# Designing a minibinder for a Bacillales general stress protein

How can a small helical protein cover greasy side chains while also satisfying the polar backbone and charges beside them? That is the problem posed by this site on a general stress protein from Bacillales, where strands, loops and helices meet. The structures and outcomes here come from a structural model, so they are likely but untested predictions.

The target, possibly one domain of the protein: MNGEEYQKTRETLKNIVESADTAMLVTTTLDGHIVSRPMQLQKVEFNGDLWFLTLKDTEKYYEIKHNDVVNVVIAEKSYASITGHAEIVDDLELKKKFWNKAYEDMFNMDYTDPRVTLIKIHAESAEYWDTGSTVKSAFNFVRKVVGNEEPGKPSNSTNQTLEL

The 91-residue starting binder: DRDLVREIARLARQLARILDRINRDARSAASEFSRATRDFRRLVRRSARSGGISFSVRELRRMLSQVVFLLQMGDPREARRKLRRLRRRLR

Structure prediction before any mutation:
């Protein structure tokens, strides 16, 4: 894949992610079963990270703490399957940023409730299917490794490195 | 009133379909969930503008809001429990 193709592929995936309201978060249970549920995808610029607002002490929360390998499925106008690693992020300013004020009166809680937390997905690879196309495209995220050039190079011998 | 009760019932049926399909058809579930959240935002806005709504309609709206919130937070088991309660109240 040449550098121009790589940039077009990355831009297409970015548009699919940033257009989506909802994704299926796919996790592994403690006894090894694959499960999923719809979740509200947070609307931020896609730079290789996906964000969800959620609650602590739920099945998905403990599943991620036990096994952080996850998949995210977008299935709206276009489709994407994004694999990566989940991280629980407990930053108050980010929780405030992502909080939907429309629910405060209805639930008598806000982003400061200690049960509120964030899931950050560090995307590592993706496949997507654009609307009106039968051709799927695969896309691998390669993180820059400080002081080491080899892990970041594409298999086609280009010097281009995808920064996440 | 009657329009709000009909909209609450429609969204409850839509959410029930999402819950029935959540592990069987991820594409359909995600698409239906996106539509349900947009409809919920519209319903909340309409409810806020209708200041004279009855207590029973206000309570049904609150119950629907709890279901949608729990689904948005990825808690379908608790959302399913609250959805069953809402559907009983609509009968």
């Amino acid at each position: 894949m040449n550098g121009e193709e790589y940039q077009k592929t990355r831009e297409t995936l970015k548009n699919i992610v940033e257009s989506a309201d909802t994704a299926m978060l796919v996790t592994t249970t403690l006894d090894g079963h694959i499960v999923s549920r719809p979740m509200q995808l947070q609307k931020v610029e896609f730079n290789g990270d996906l964000w969800f607002l959620t609650l602590k002490d739920t099945e998905k929360y403990y599943e991620i703490k036990h096994n952080d390998v996850v998949n995210v499925v977008i299935a709206e106008k276009s489709y994407a399957s994004i694999t990566g690693h989940a991280e629980i992020v407990d930053d108050l300013e980010l929780k405030k940023k992502f909080w939907n004020k429309a629910y405060e009166d209805m639930f008598n809680m806000d982003y400061t409730d200690p049960r509120v937390t964030l899931i950050k997905i560090h995307a590592e690879s993706a496949e997507y299917w654009d609307t009106g196309s039968t051709v799927k495209s695969a896309f691998n995220f390669v993180r820059k490794v400080v002081g080491n050039e080899e892990p970041g190079k594409p298999s086609n011998s280009t010097n281009q490195t995808l920064e996440l | 009133d009657r329009d709000l009760v009909r909209e609450i019932a429609r969204l409850a049926r839509q959410l029930a379909r999402i819950l029935d399909r959540i592990n069987r058809d991820a594409r359909s579930a995600a698409s239906e969930f996106s539509r349900a959240t947009r409809d919920f935002r519209r319903l909340v806005r309409r409810s806020a503008r209708s200041g004279g709504i009855s207590f029973s309609v206000r309570e049904l709206r609150r119950m629907l809001s709890q279901v949608v919130f729990l689904l948005q937070m990825g808690d379908p088991r608790e959302a399913r429990r609250k959805l069953r309660r809402l559907r009983r109240r609509l009968r």

Substitutions always refer to the binder. Each variant is made from the working design, the best so far, and compared with it.

## Helix 2 and the loop after helix 3

Q: Is the A30H+D75N variant predicted to bind more tightly than the working design?

A: No, much less tightly. Binder A30, in helix 2, rests on target M24, and the loop residue D75 lies against target T58. The variant has no reliable pose. Histidine may crowd M24, or losing the aspartate's charge may matter; the pair cannot separate these effects.

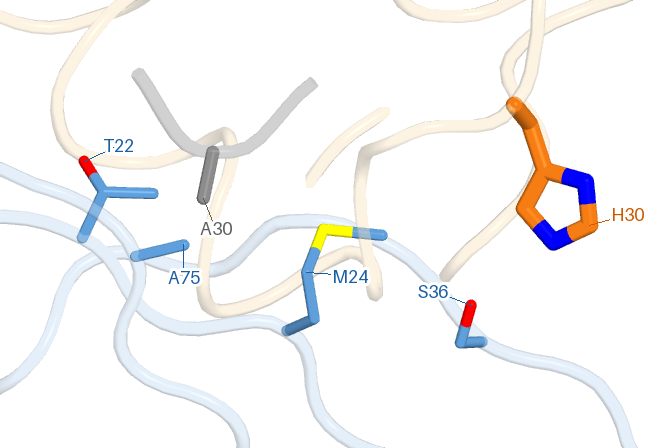
A30H overlaid near target M24, S36 and A75, with the old side chain gray, the new one orange and target residues blue. These views use one predicted model apiece and draw its polar contacts as dashes; the text counts only contacts that most of the models share.

Q: How does D75E stack up against the working design on predicted binding?

A: Behind it. Glutamate keeps the charge but adds a carbon, and the model cannot place the binder with confidence. Charge alone therefore seems insufficient beside target T58, where aspartate's shorter reach may suit the loop.

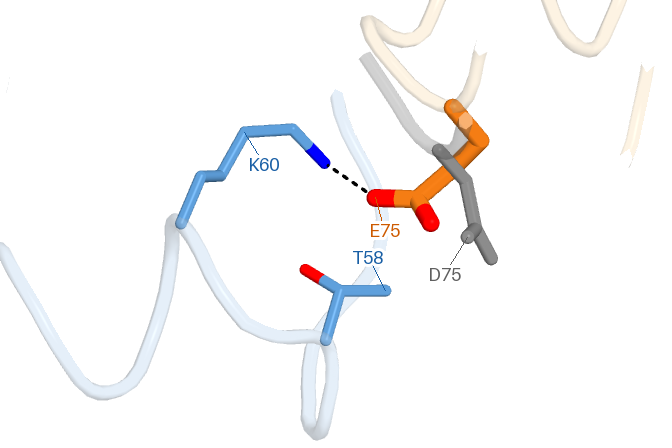
D75E with target T58 and K60.

Q: If A26F were made, would it be expected to lose grip on the target?

A: Yes, its predicted grip loosens greatly. Binder A26, in helix 2, lies against target M24. With phenylalanine, no dependable pose emerges, which suggests too little room for a ring between helix and strand.

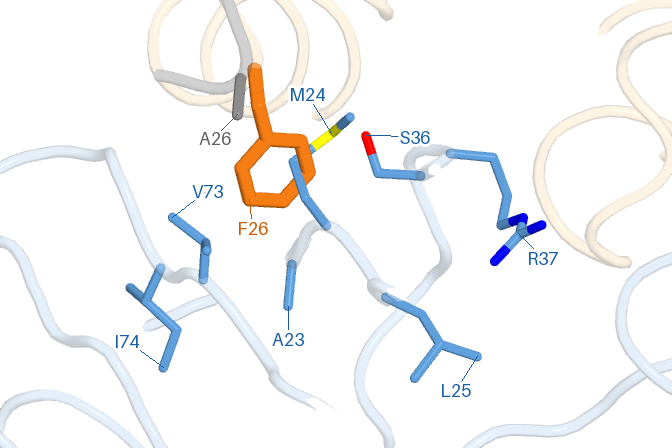
A26F overlaid near target M24, S36 and V73.

## Along the target's S36 strand

Q: Is I22Q+T37V predicted to be better, worse or the same for binding?

A: Much better. In helix 1, binder I22 makes a backbone hydrogen bond to target S36 and leans on target R37 and P38. Glutamine keeps that bond and adds one to the S36 backbone, packing on S36 and R37. In helix 2, T37 has no steady partner, whereas valine meets target T22.

An amide suits exposed backbone, and swapping a hydroxyl for a methyl favors packing, so either substitution could contribute. The gain comes despite lost contacts, including binder Q72's hydrogen bond to target Q40. Both substitutions enter the working design.

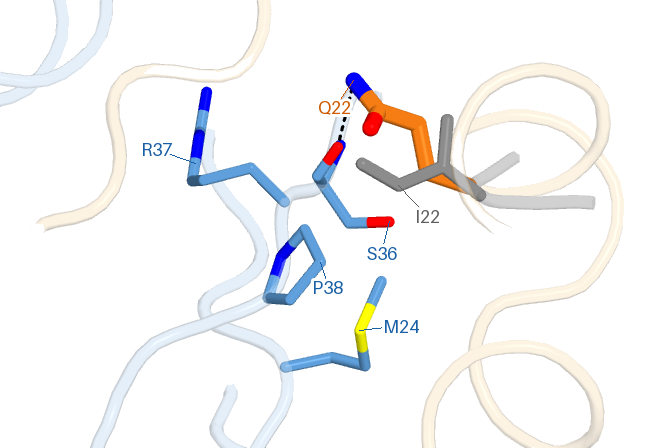
I22Q with target S36, R37 and P38.

Q: Does the model have R41Y+G74Y binding more tightly than the working design?

A: No, far less tightly. Binder R41, in helix 2, forms a salt bridge with target D21, and the loop residue G74 hydrogen-bonds through its backbone to target K60. The variant's pose is uncertain. Tyrosine cannot supply arginine's charge or glycine's flexibility, and either loss might be responsible.

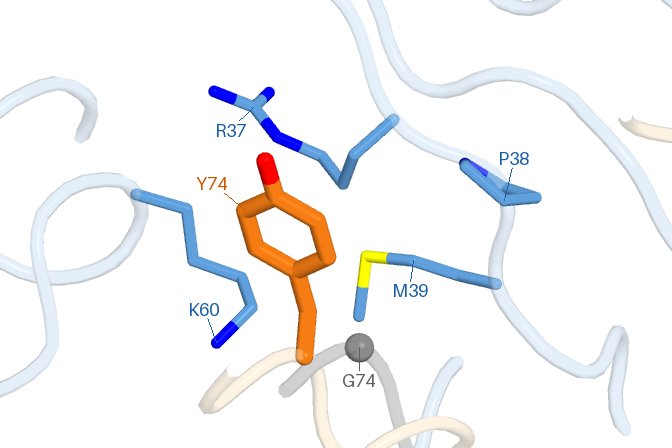
G74Y with target M39 and K60.

## The faces of helices 2 and 3

Q: Where does F33Y+Q66R stand against the working design on computed binding?

A: Far behind it. In helix 2, tyrosine covers target T22 and P38 just as phenylalanine does. In helix 3, Q66 grazes target M106, and arginine grazes F107 too. Elsewhere, binder N23 loses its hydrogen bond to target S36, and binder F69 leaves target A102 and M106. Burying a hydroxyl may be costly, but neither substitution is tested alone.

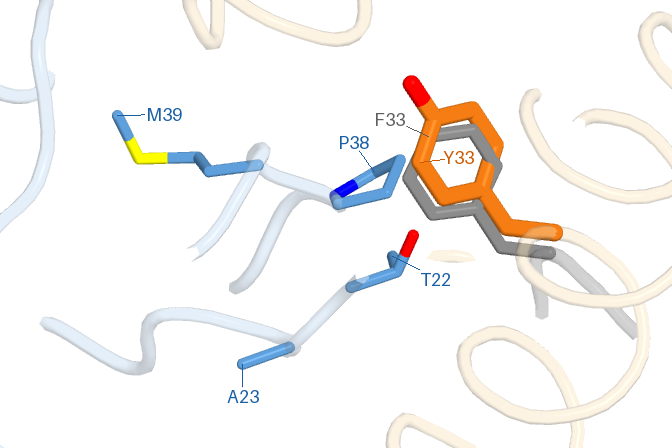
F33Y with target T22 and P38.

Q: Would A26V+A29Y be expected to lose grip?

A: Yes, its modelled grip is much looser. In helix 2, valine 26, like alanine, only brushes target M24 and V73. Tyrosine 29 keeps alanine's contact with M24 and reaches target P38. The binder shifts, however, and its Q22 loses both hydrogen bonds to target S36. The added bulk probably displaces the helix, outweighing binder F69's new contacts with target W99 and M109.

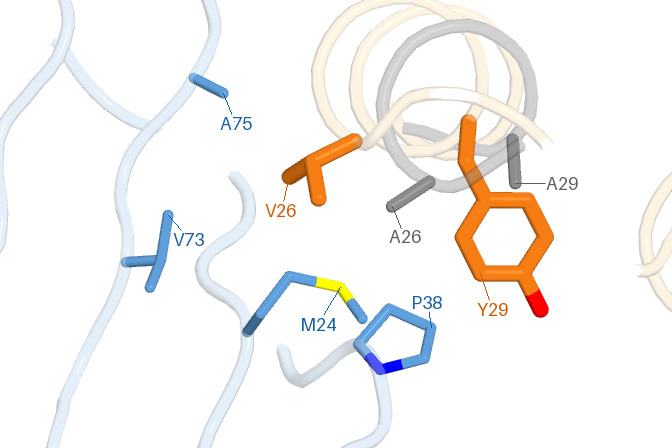
A26V+A29Y overlaid near target M24, P38, V73 and A75.

Q: Is F69L better, worse or the same for predicted binding?

A: Better. In helix 3, phenylalanine and leucine both sit against target A102, Y103, M106 and F107, so the contacts do not explain the gain. The smaller, still hydrophobic leucine may fit this helical patch more comfortably. F69L joins the working design.

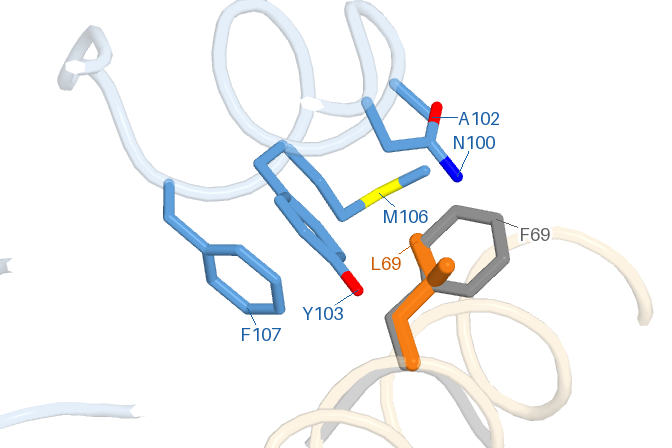
F69L with target A102, Y103, M106 and F107.

Q: Is A30F computed to bind more tightly than the working design?

A: No, much less tightly. Alanine nestles against target M24 and V73, while phenylalanine merely grazes target M106 in a shifted pose. Binder Q22 loses its bonds to target S36. Together with the earlier histidine variant, this suggests that position 30 needs to stay small.

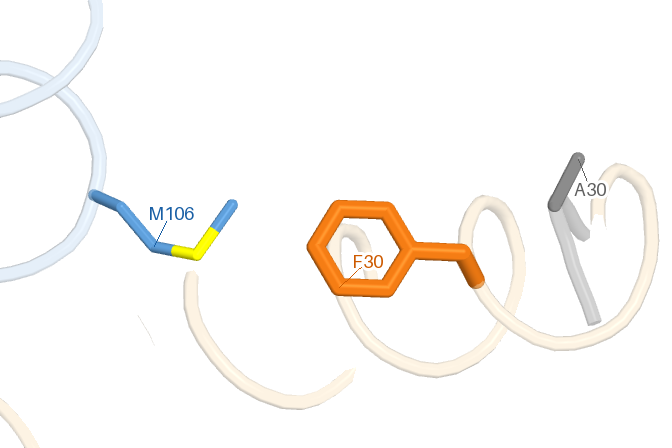
A30F overlaid near target M106.

## Helix 1 and its partners

Q: How does N23D+R41Q compare with the working design on predicted binding?

A: It falls far behind. In helix 1, N23 touches target V35 and hydrogen-bonds to the target's S36 backbone; aspartate keeps only the bond. Glutamine 41 gives up the salt bridge to target D21 and finds no steady replacement. Binder V37 also leaves target T22. The lost charge pair is a plausible cause, although N23D could share the blame.

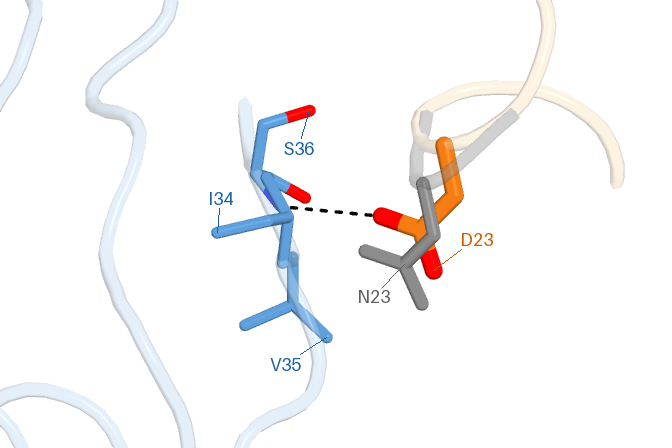
N23D with target V35 and S36.

Q: If I18V+Q66K were made, would it be expected to lose grip?

A: No, its predicted grip tightens. Position 18, in helix 1, just brushes target P38 before and after. Lysine 66 keeps glutamine's contact with target M106 and adds F107. Binder R62 also reaches target M106 and binder M73 reaches target F107, while Q22 loses some packing on target S36.

Lysine's hydrocarbon stem may cover this greasy patch, but the credit belongs to the pair. Since the arginine-containing variant fares poorly, positive charge at 66 is no guarantee. Both substitutions are carried forward.

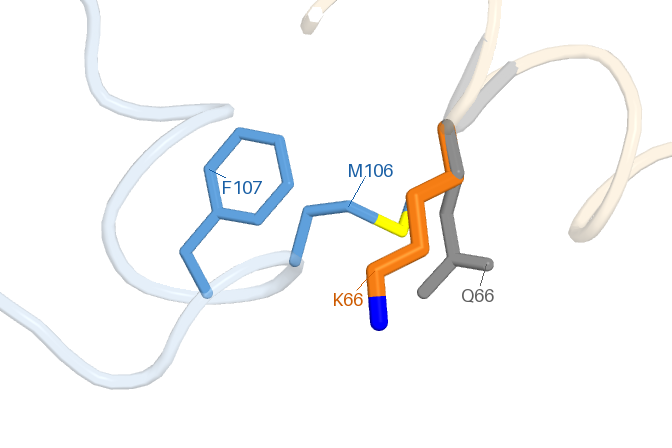
Q66K with target M106 and F107.

## The end of helix 3

Q: Does L71V come out better, worse or the same for modelled binding?

A: Much worse. Both leucine and valine touch target P38, but binder V37 loses target T22 and binder L69 loses target A102, even as Q22 and A26 gain contacts. Valine is shorter, branches next to the backbone and favors helices less, which may alter how the binder sits.

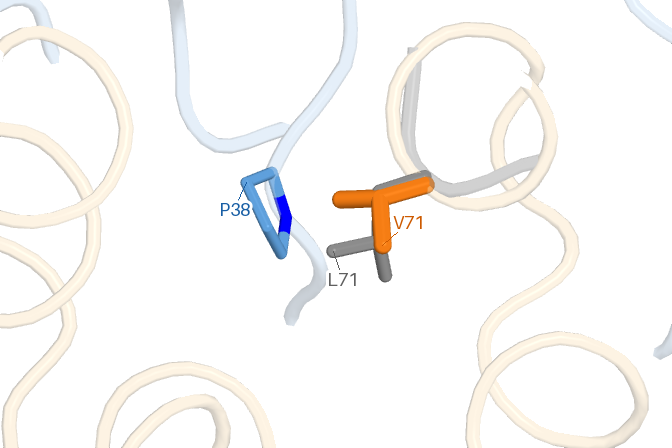
L71V with target P38.

Q: Is L70M+L71I predicted to bind more tightly than the working design?

A: No, far less tightly. Position 70 still meets target F107, and 71 still meets target P38. Despite gains elsewhere, binder K66 and M73 lose target F107, and binder V37 loses target T22. Isoleucine shares valine's early branch, so shape at 71 may matter, though methionine's effect is not isolated.

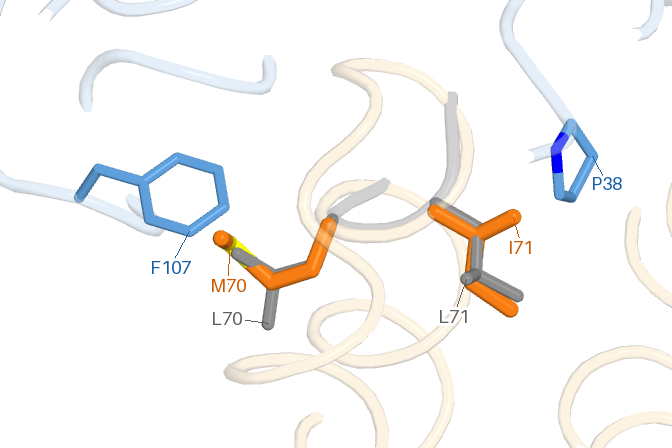
L70M+L71I with target P38 and F107.

Q: How does A26V+Q72M stack up on computed binding?

A: Far behind the working design. Binder Q72 packs on target Q40, and their backbones share a hydrogen bond. Methionine lies instead against target Y103 and F107, while valine 26 only grazes target M24. The pose moves, and binder Q22 loses its bonds to target S36. Both A26V variants shift and lose these bonds, making valine a suspect, but methionine may also pull helix 3 toward the aromatic patch.

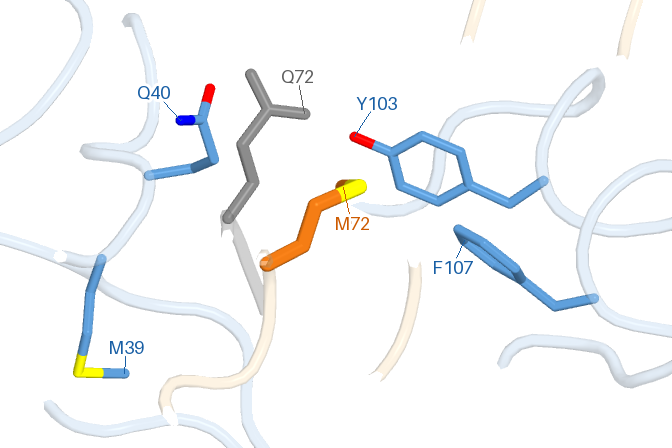
Q72M with target Q40, Y103 and F107.

## Beside the target's A75 and E76

Q: Would S31F+S34Y be expected to lose grip?

A: Yes, its predicted grip weakens greatly. In helix 2, S31 brushes target A75 and S34 rests on target E76. The rings keep these partners, adding only a glancing touch of E76 from position 31. Although binder Q72 regains its hydrogen bond to target Q40, Q22 loses one to target S36, V37 leaves target T22, and L71 leaves target P38. The rings may unsettle the helix without finding a pocket.

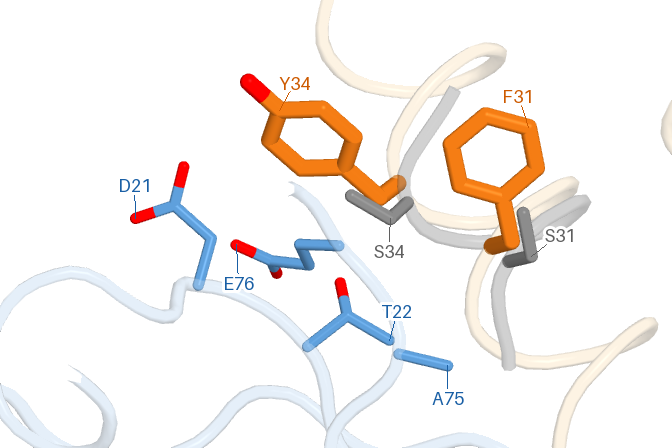
S31F+S34Y with target A75 and E76.

## What the target wants

The best design overall carries I18V+I22Q+T37V+Q66K+F69L. It has a confidently modelled interface and is predicted to bind far better than the start.

Its sequence: DRDLVREIARLARQLARVLDRQNRDARSAASEFSRAVRDFRRLVRRSARSGGISFSVRELRRMLSKVVLLLQMGDPREARRKLRRLRRRLR

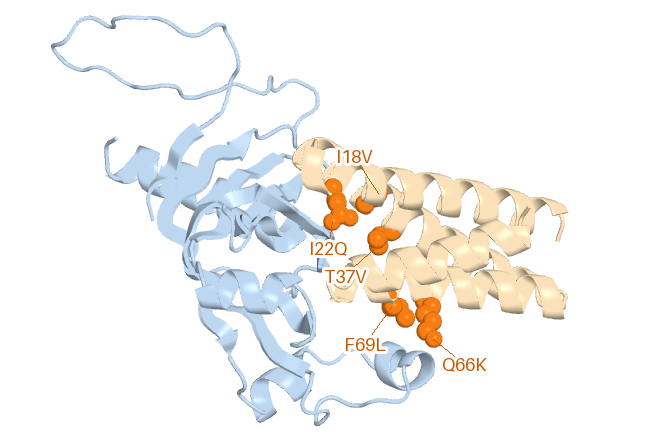
The final complex, with the target pale blue, the binder pale orange and the changed side chains as orange spheres.

The predictions favor amides at binder 22 and 23 to hydrogen-bond with target S36, and small residues at 26, 29 and 30 near target M24. Binder F33, V37 and L71 supply hydrophobic cover for target T22 and P38. The target's A102, Y103, M106 and F107 patch suits leucine at 69, flanked by binder K66, L70 and M73.

Polar contacts complete the modelled interface: binder R41 pairs with target D21, binder R77 with target E59, and the backbones of binder Q72, M73 and G74 bond to target Q40, T54 and K60, respectively.

The predictions most clearly disfavor rings at 26 or 30, valine at 71 and glutamate at 75. Paired substitutions also counsel caution about removing R41, replacing G74 or Q72, or enlarging 29, 31 and 34. Added contacts tend not to pay when they cost the hydrogen bonds to target S36.